The binder covers an exposed β-strand edge, a neighboring patch of helices and some flanking loops on a bacterial FAS1-like dehydratase domain-containing protein. All structures and binding changes described here are computed, and none has been checked by measurement.

The target sequence is: MAYDVKAVKREWEGHETELQWGRYPVEHEPIRRHCHMIDDANPLFIEAGRCPPVMVDFFASRGPWPAGEFDILGLIRRIPTPGDRLINLNQEFEWFLPVRVGDRLGVRHKVVSIHQRATRLDPLSVWIRTETTIVNIREDMVARRSNQILIHRTPEEIATGVSRS

The starting minibinder, 71 residues long, is: MIYFDADDDDDLPKMASIISQILNNINATYIRMRIDYHYDDDDDDDNYIIITVDITSDDRRRTFIFRVRLR

The binder's second strand pairs with the target's edge through backbone hydrogen bonds, from binder I31, M33, I35 and Y37 to target W95, F93, Q91 and L89, respectively. Its first helix lies near target F45 and W95. Every substitution is in the binder, and each design is compared with the baseline, the best design up to that point.

The first design, Y37F, is predicted to be harmless. The starting tyrosine lies along target N88 through Q91 and hydrogen-bonds to Q91. Phenylalanine lacks the hydroxyl and loses the contact with Q91, but keeps the others, suggesting that the hydroxyl contributes little. The starting sequence remains the baseline.

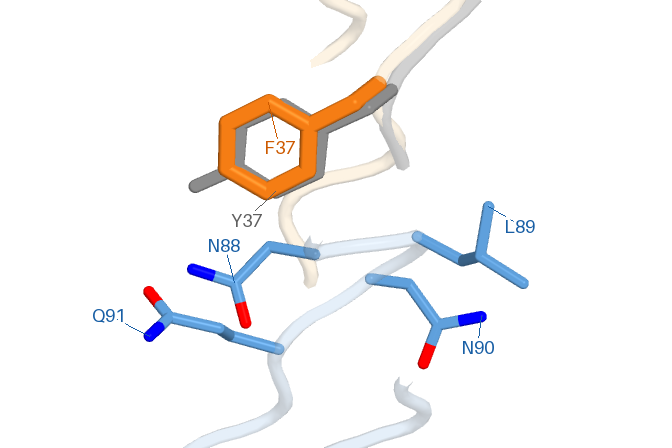
Y37F beside target N88, L89, N90 and Q91, with the old side chain in gray, the new one in orange and the target's residues in blue. These views use one predicted model apiece and draw its polar contacts as dashes; the text goes by what most predictions agree on, which may be fewer bonds.

With I26P, predicted affinity increases. In the loop after the binder's helix, isoleucine only grazes target L44 and R50, whereas proline settles against L44. Proline also restricts the backbone, which may steady the turn into the pairing strand. Although binder L23 loses its contact with target W95, this design becomes the baseline.

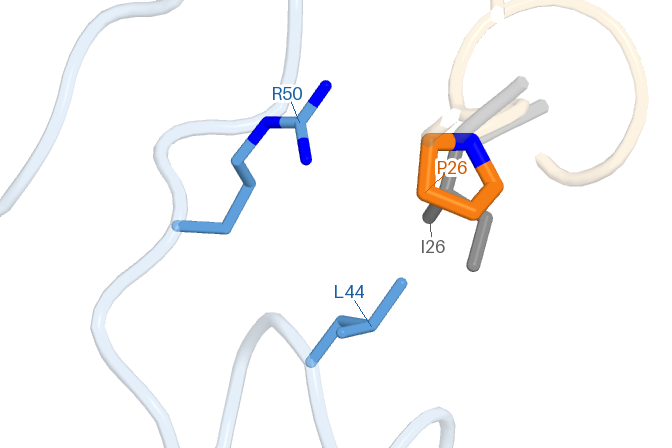
I26P with target L44 and R50.

On the new baseline, Y37F leaves predicted affinity about the same. The ring now touches the whole stretch from target N88 to Q91 without the side-chain hydrogen bond to Q91, again suggesting that the hydroxyl is dispensable. Tyrosine stays.

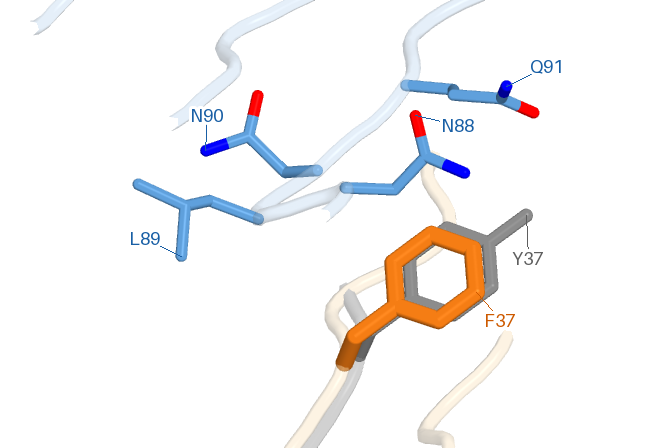
Y37F along target N88, L89, N90 and Q91.

R32K is predicted to be harmless. Both side chains extend from the pairing strand over target E92 and E94, an acidic surface suited to a positive charge. Lysine gives up arginine's salt bridge to E92, but binder R34 pairs with that glutamate in this model and may compensate. The baseline is unchanged.

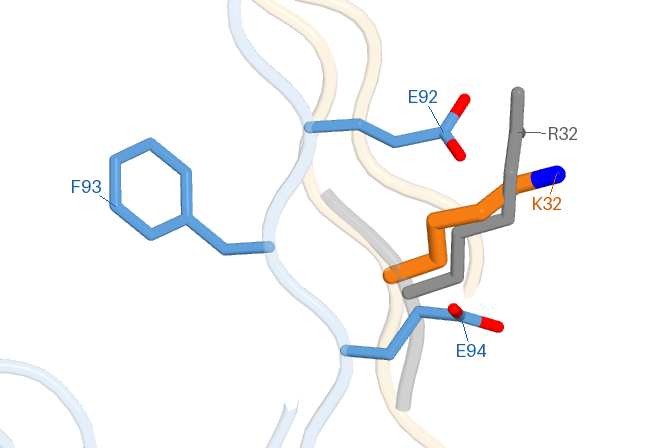
R32K opposite target E92, F93 and E94.

The design S20E/R32K/D59T/I65T is predicted to bind more tightly. On the binder's helix, serine hydrogen-bonds to target D40; the longer glutamate instead bonds to target H34 and rests against I38 and V54. Binder L23 also regains target W95. Positions 59 and 65 make no lasting contact with the target, and R32K alone changed little, so S20E is the likeliest contributor, though it is not tested separately. All four substitutions enter the baseline.

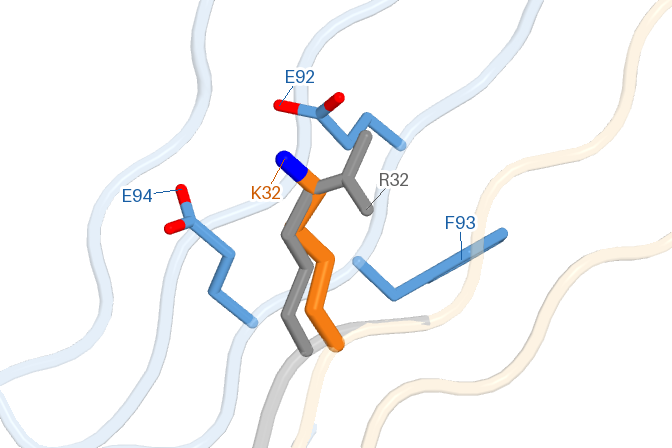
R32K with target E92, F93 and E94.

Y30K is predicted to be harmful. Near the start of the pairing strand, tyrosine hydrogen-bonds to target E94 and lies against both E94 and F96. Lysine might seem a natural partner for the glutamate, yet it holds no stable contact. A flexible charged chain is probably a poor replacement for a ring beside F96, and Y30 is retained.

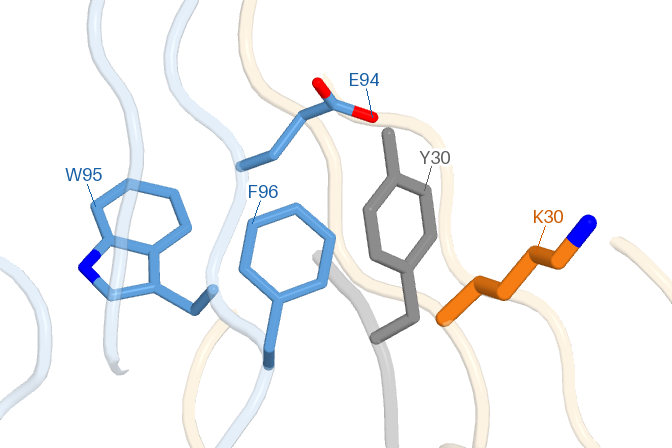
Y30K near target E94, W95 and F96.

For P26H/I31G/K32F/R34H, predicted affinity decreases sharply. The complex cannot be modelled reliably, so the new contacts are unknown. The substitutions remove the loop proline, the isoleucine against target W95 and the positive charges facing target E92, and glycine tends to destabilize a strand. Any of these could contribute, and none is kept.

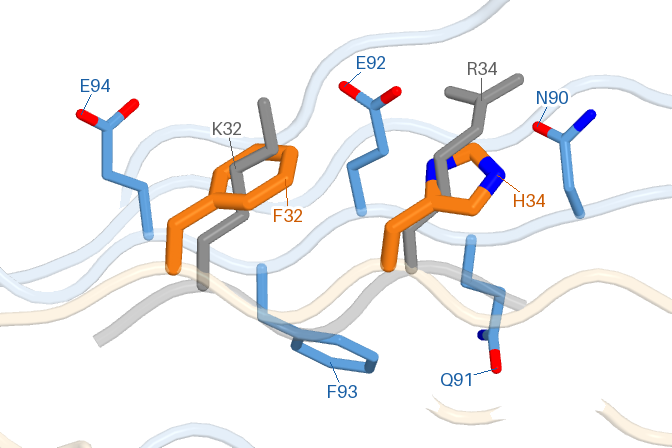
K32F and R34H with target N90 through E94.

L23M/A28D/R34K is predicted to bind more weakly. Methionine keeps leucine's contact with target W95 and adds P53 and V54, while binder position 28 stays clear of the target. Lysine at 34 touches target E92 but lacks arginine's salt bridge to it and its contact with N90. Those losses may outweigh the added contacts, although the effects cannot be separated. The baseline stands.

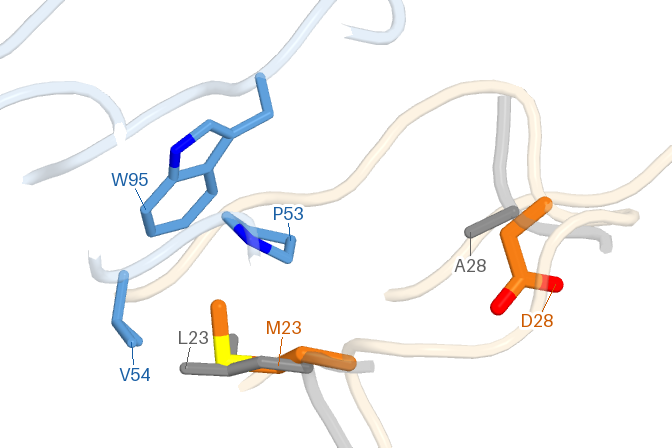
L23M and A28D, with target P53, V54 and W95.

L23Y on its own is predicted to be harmful. The tyrosine reaches from the helix to target P53 and V54 instead of W95, and binder M33 loses its contact with target F93. The bulky ring may disturb the fit of this hydrophobic cluster, despite new contacts from binder S17 and Q21 farther along the helix. Leucine stays.

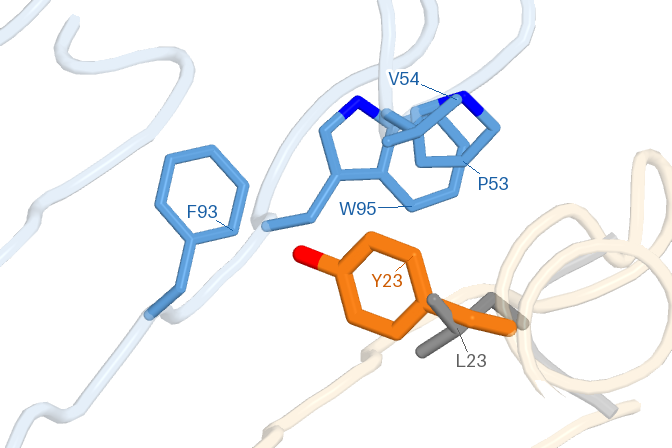
L23Y among target P53, V54, F93 and W95.

Predicted affinity also decreases with L23V/P26D/Y30H. Valine touches target V54 and W95, and aspartate touches target L44. Histidine preserves the hydrogen bond to target E94 and the contact with F96, though it no longer lies against E94. With so much preserved, the contacts offer no clear explanation; losing proline's rigidity is one possibility. The design is set aside.

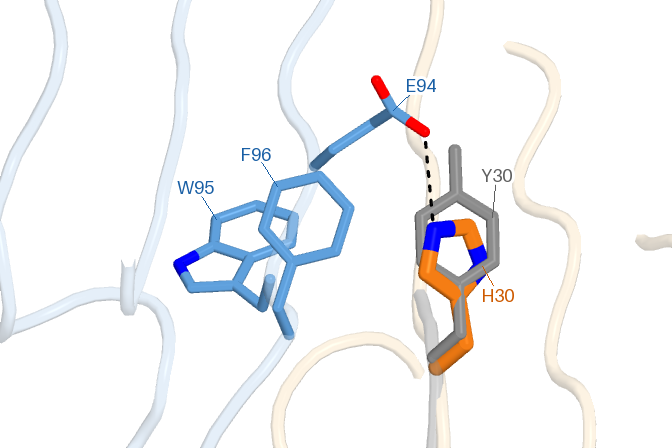
Y30H beside target E94, W95 and F96.

D41G makes little difference to predicted affinity. The aspartate, in the loop beyond the pairing strand, forms a salt bridge with target R120, which glycine merely brushes. Exposed salt bridges compete with water and often contribute little, as seems true here. The baseline keeps D41.

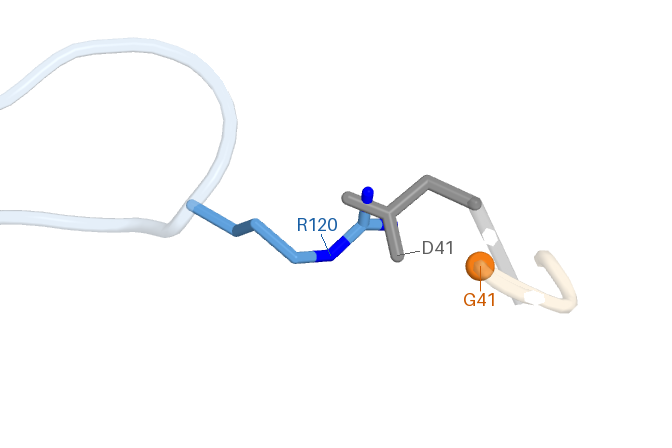
D41G near target R120.

E20P/N24Y/D36F/D41G is predicted to bind much more weakly. Proline at 20 retains only target I38, losing H34 and V54, and is likely to distort the binder's helix. Tyrosine at 24 keeps asparagine's contact with target F45 and adds H34, P52, P53 and V54, while phenylalanine at 36 meets target N90. Meanwhile, binder L23 loses target W95, and binder R34 loses its salt bridge to target E92. Since D41G alone was tolerated, the helix substitutions are plausible culprits, but neither is isolated. The baseline is unchanged.

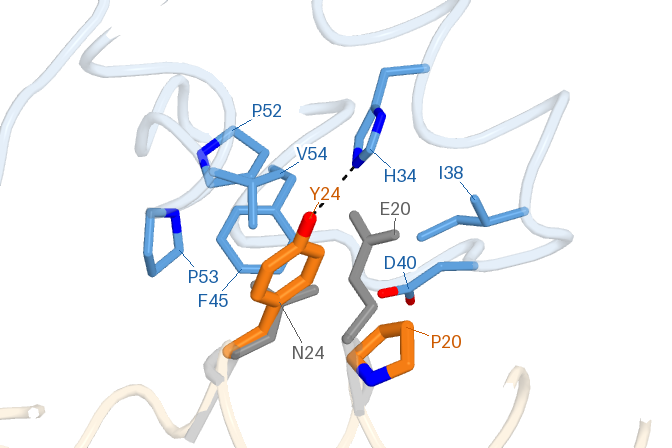
N24Y and E20P with target H34, I38, F45, P52, P53 and V54.

Y37I is predicted to be harmful. Isoleucine preserves the backbone hydrogen bond to target L89 but loses the ring's broad contact with N88 through Q91, and binder Y39 loses its bond to the target N88 backbone. Given that phenylalanine was tolerated, this position appears to need a flat aromatic surface more than hydrophobicity alone. Tyrosine is retained.

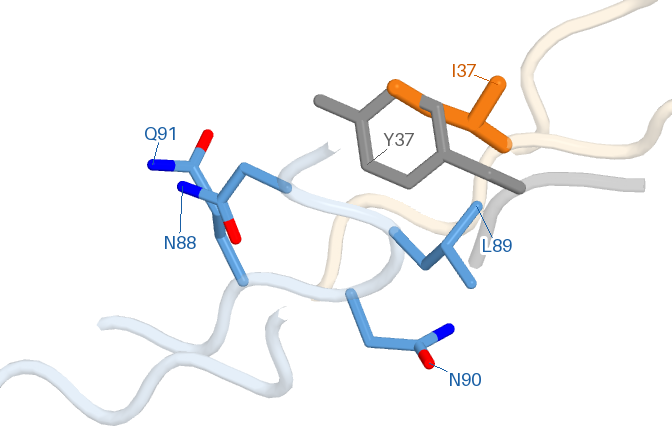
Y37I beside target N88, L89, N90 and Q91.

With S17K/N25E/D46P, predicted affinity increases. Serine at 17 has no persistent partner, whereas the longer lysine reaches from the helix to the backbone of target D39. Position 25 stays at the fringe of target R50, and position 46 makes no stable contact. However, nearby binder D44 now forms a salt bridge with target R85 and touches I87 and L121, perhaps because proline reshapes its loop. Either region could account for the gain, and all three substitutions join the baseline.

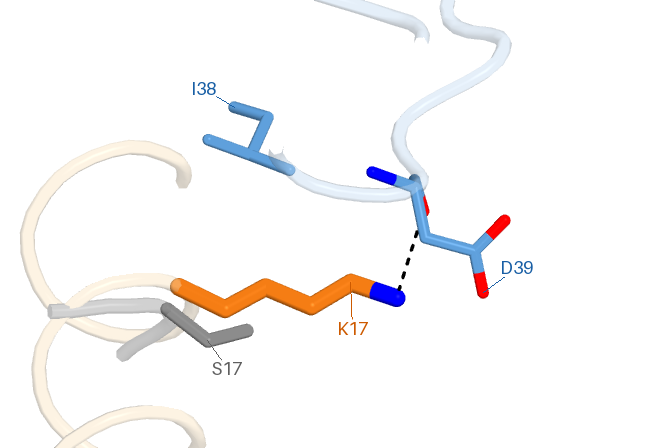
S17K with target I38 and D39.

D36I/Y37Q/D44R is predicted to bind more weakly. Position 36 remains peripheral. Glutamine at 37 hydrogen-bonds to the target N88 backbone but lacks the ring's broad contact. Arginine at 44 loses aspartate's interactions with target R85, I87, L121 and H152, plausibly because R85 repels it. Both losses may matter, and the design is dropped.

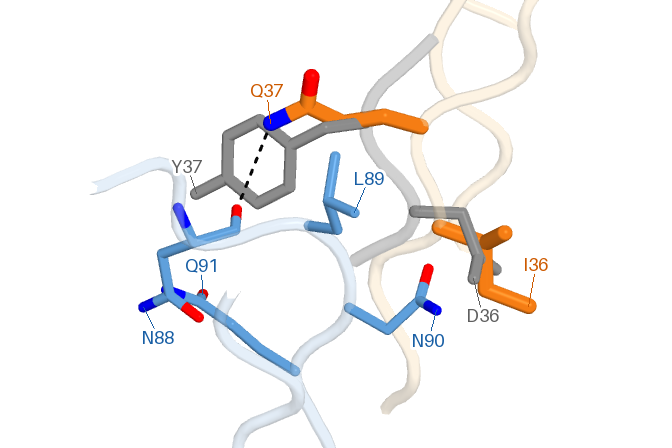
Y37Q and D36I with target N88, L89, N90 and Q91.

T29I is predicted to be harmless. At the start of the pairing strand, both threonine and isoleucine only skim target W95 and F96, so the added hydrophobic surface probably has little to bury itself against. Threonine stays.

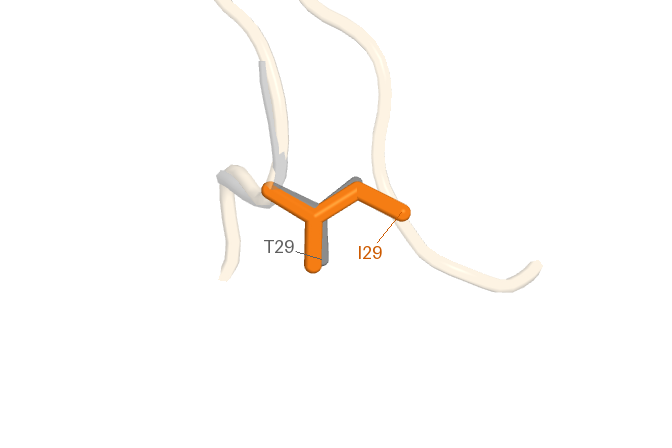
T29I, with no target residue close enough to be drawn.

On this baseline, D41G leaves predicted affinity essentially unchanged. A hydrogen bond from the glycine backbone to target R120 replaces the salt bridge, and binder D44 loses some contact with target L121 and H152. The loop seems to tolerate such small rearrangements, and the substitution is not adopted.

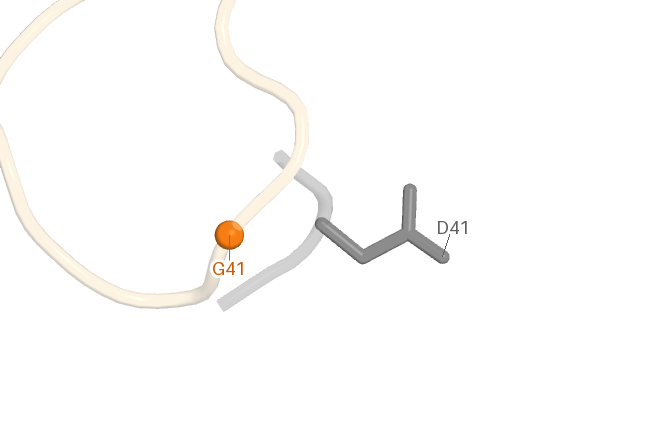
D41G, with the old binder laid onto the new pose and no target residue close enough to be drawn.

For P26E/K32T/R34Y, predicted affinity decreases steeply. Glutamate loses the backbone hydrogen bond that P26 makes to target R50 in this baseline. Threonine at 32 touches target E94 but no longer E92. Tyrosine at 34 hydrogen-bonds to target N90 but cannot replace the salt bridge to E92. Removing both positive charges from this acidic patch is a likely cause, possibly compounded by the loss of proline. None of these is kept.

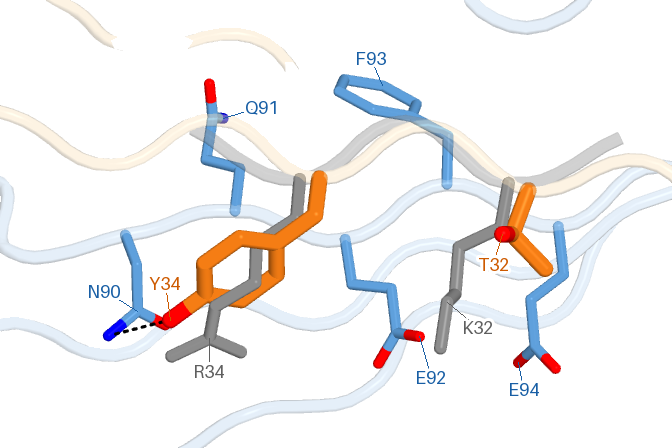
R34Y and K32T opposite target N90 through E94.

R60G is predicted to be harmless. This position in the binder's fourth strand has no lasting contact with the target as either residue, consistent with the lack of effect. The baseline stays as it is.

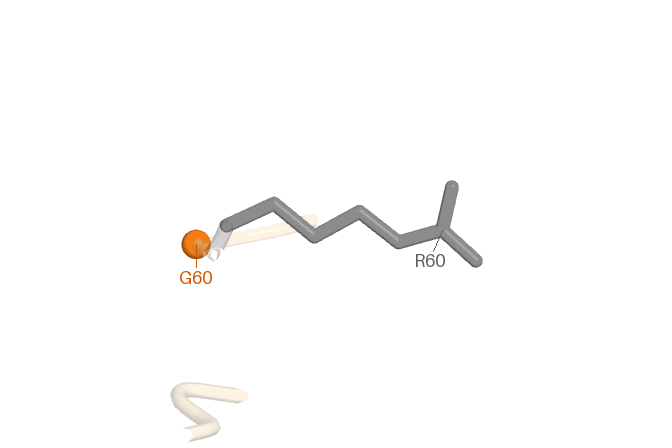
R60G, with no target residue near enough to be drawn.

The best design overall carries S17K/S20E/N25E/I26P/R32K/D46P/D59T/I65T. It is predicted to bind much more tightly than the starting design, and its interface is modelled with confidence.

Its sequence is: MIYFDADDDDDLPKMAKIIEQILNEPNATYIKMRIDYHYDDDDDDPNYIIITVDITSDTRRRTFTFRVRLR

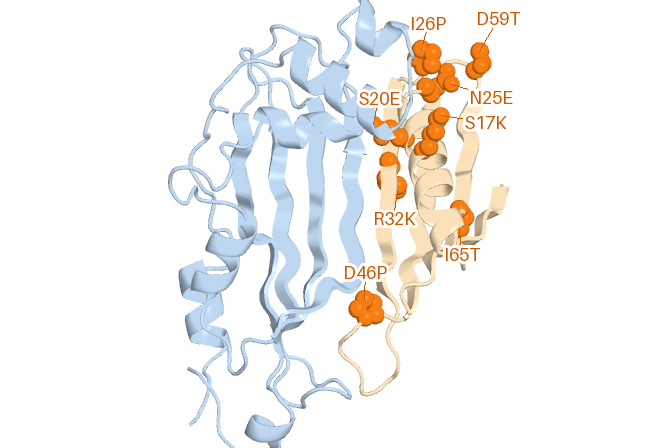
The whole final complex, with the target in pale blue, the binder in pale orange and the side chains that differ from the start as orange spheres.

For this target, the predictions favor a binder strand paired with the edge from target L89 to W95, with side chains matched to each stretch. Binder I31, M33 and I35 supply hydrophobic surface against target W95 and F93. Rings are favored at binder positions 30 and 37, with tyrosine at 30 and either tyrosine or phenylalanine at 37. Target E92 and E94 appear to call for positive partners: lysine or arginine at binder 32, and arginine at 34.

Around the strand, the predictions favor leucine at binder 23 and proline at 26. With less certainty, because their support comes from combined substitutions, they favor lysine at 17, glutamate at 20 and an aspartate at 44 facing target R85, with proline at 46. Binder positions 29, 41 and 60 tolerate the changes tried. The predictions argue against replacing the ring at 30 with lysine or the ring at 37 with isoleucine, and against tyrosine at 23. More tentatively, they warn against proline within the helix, glycine within the pairing strand and stripping the positive charge opposite target E92.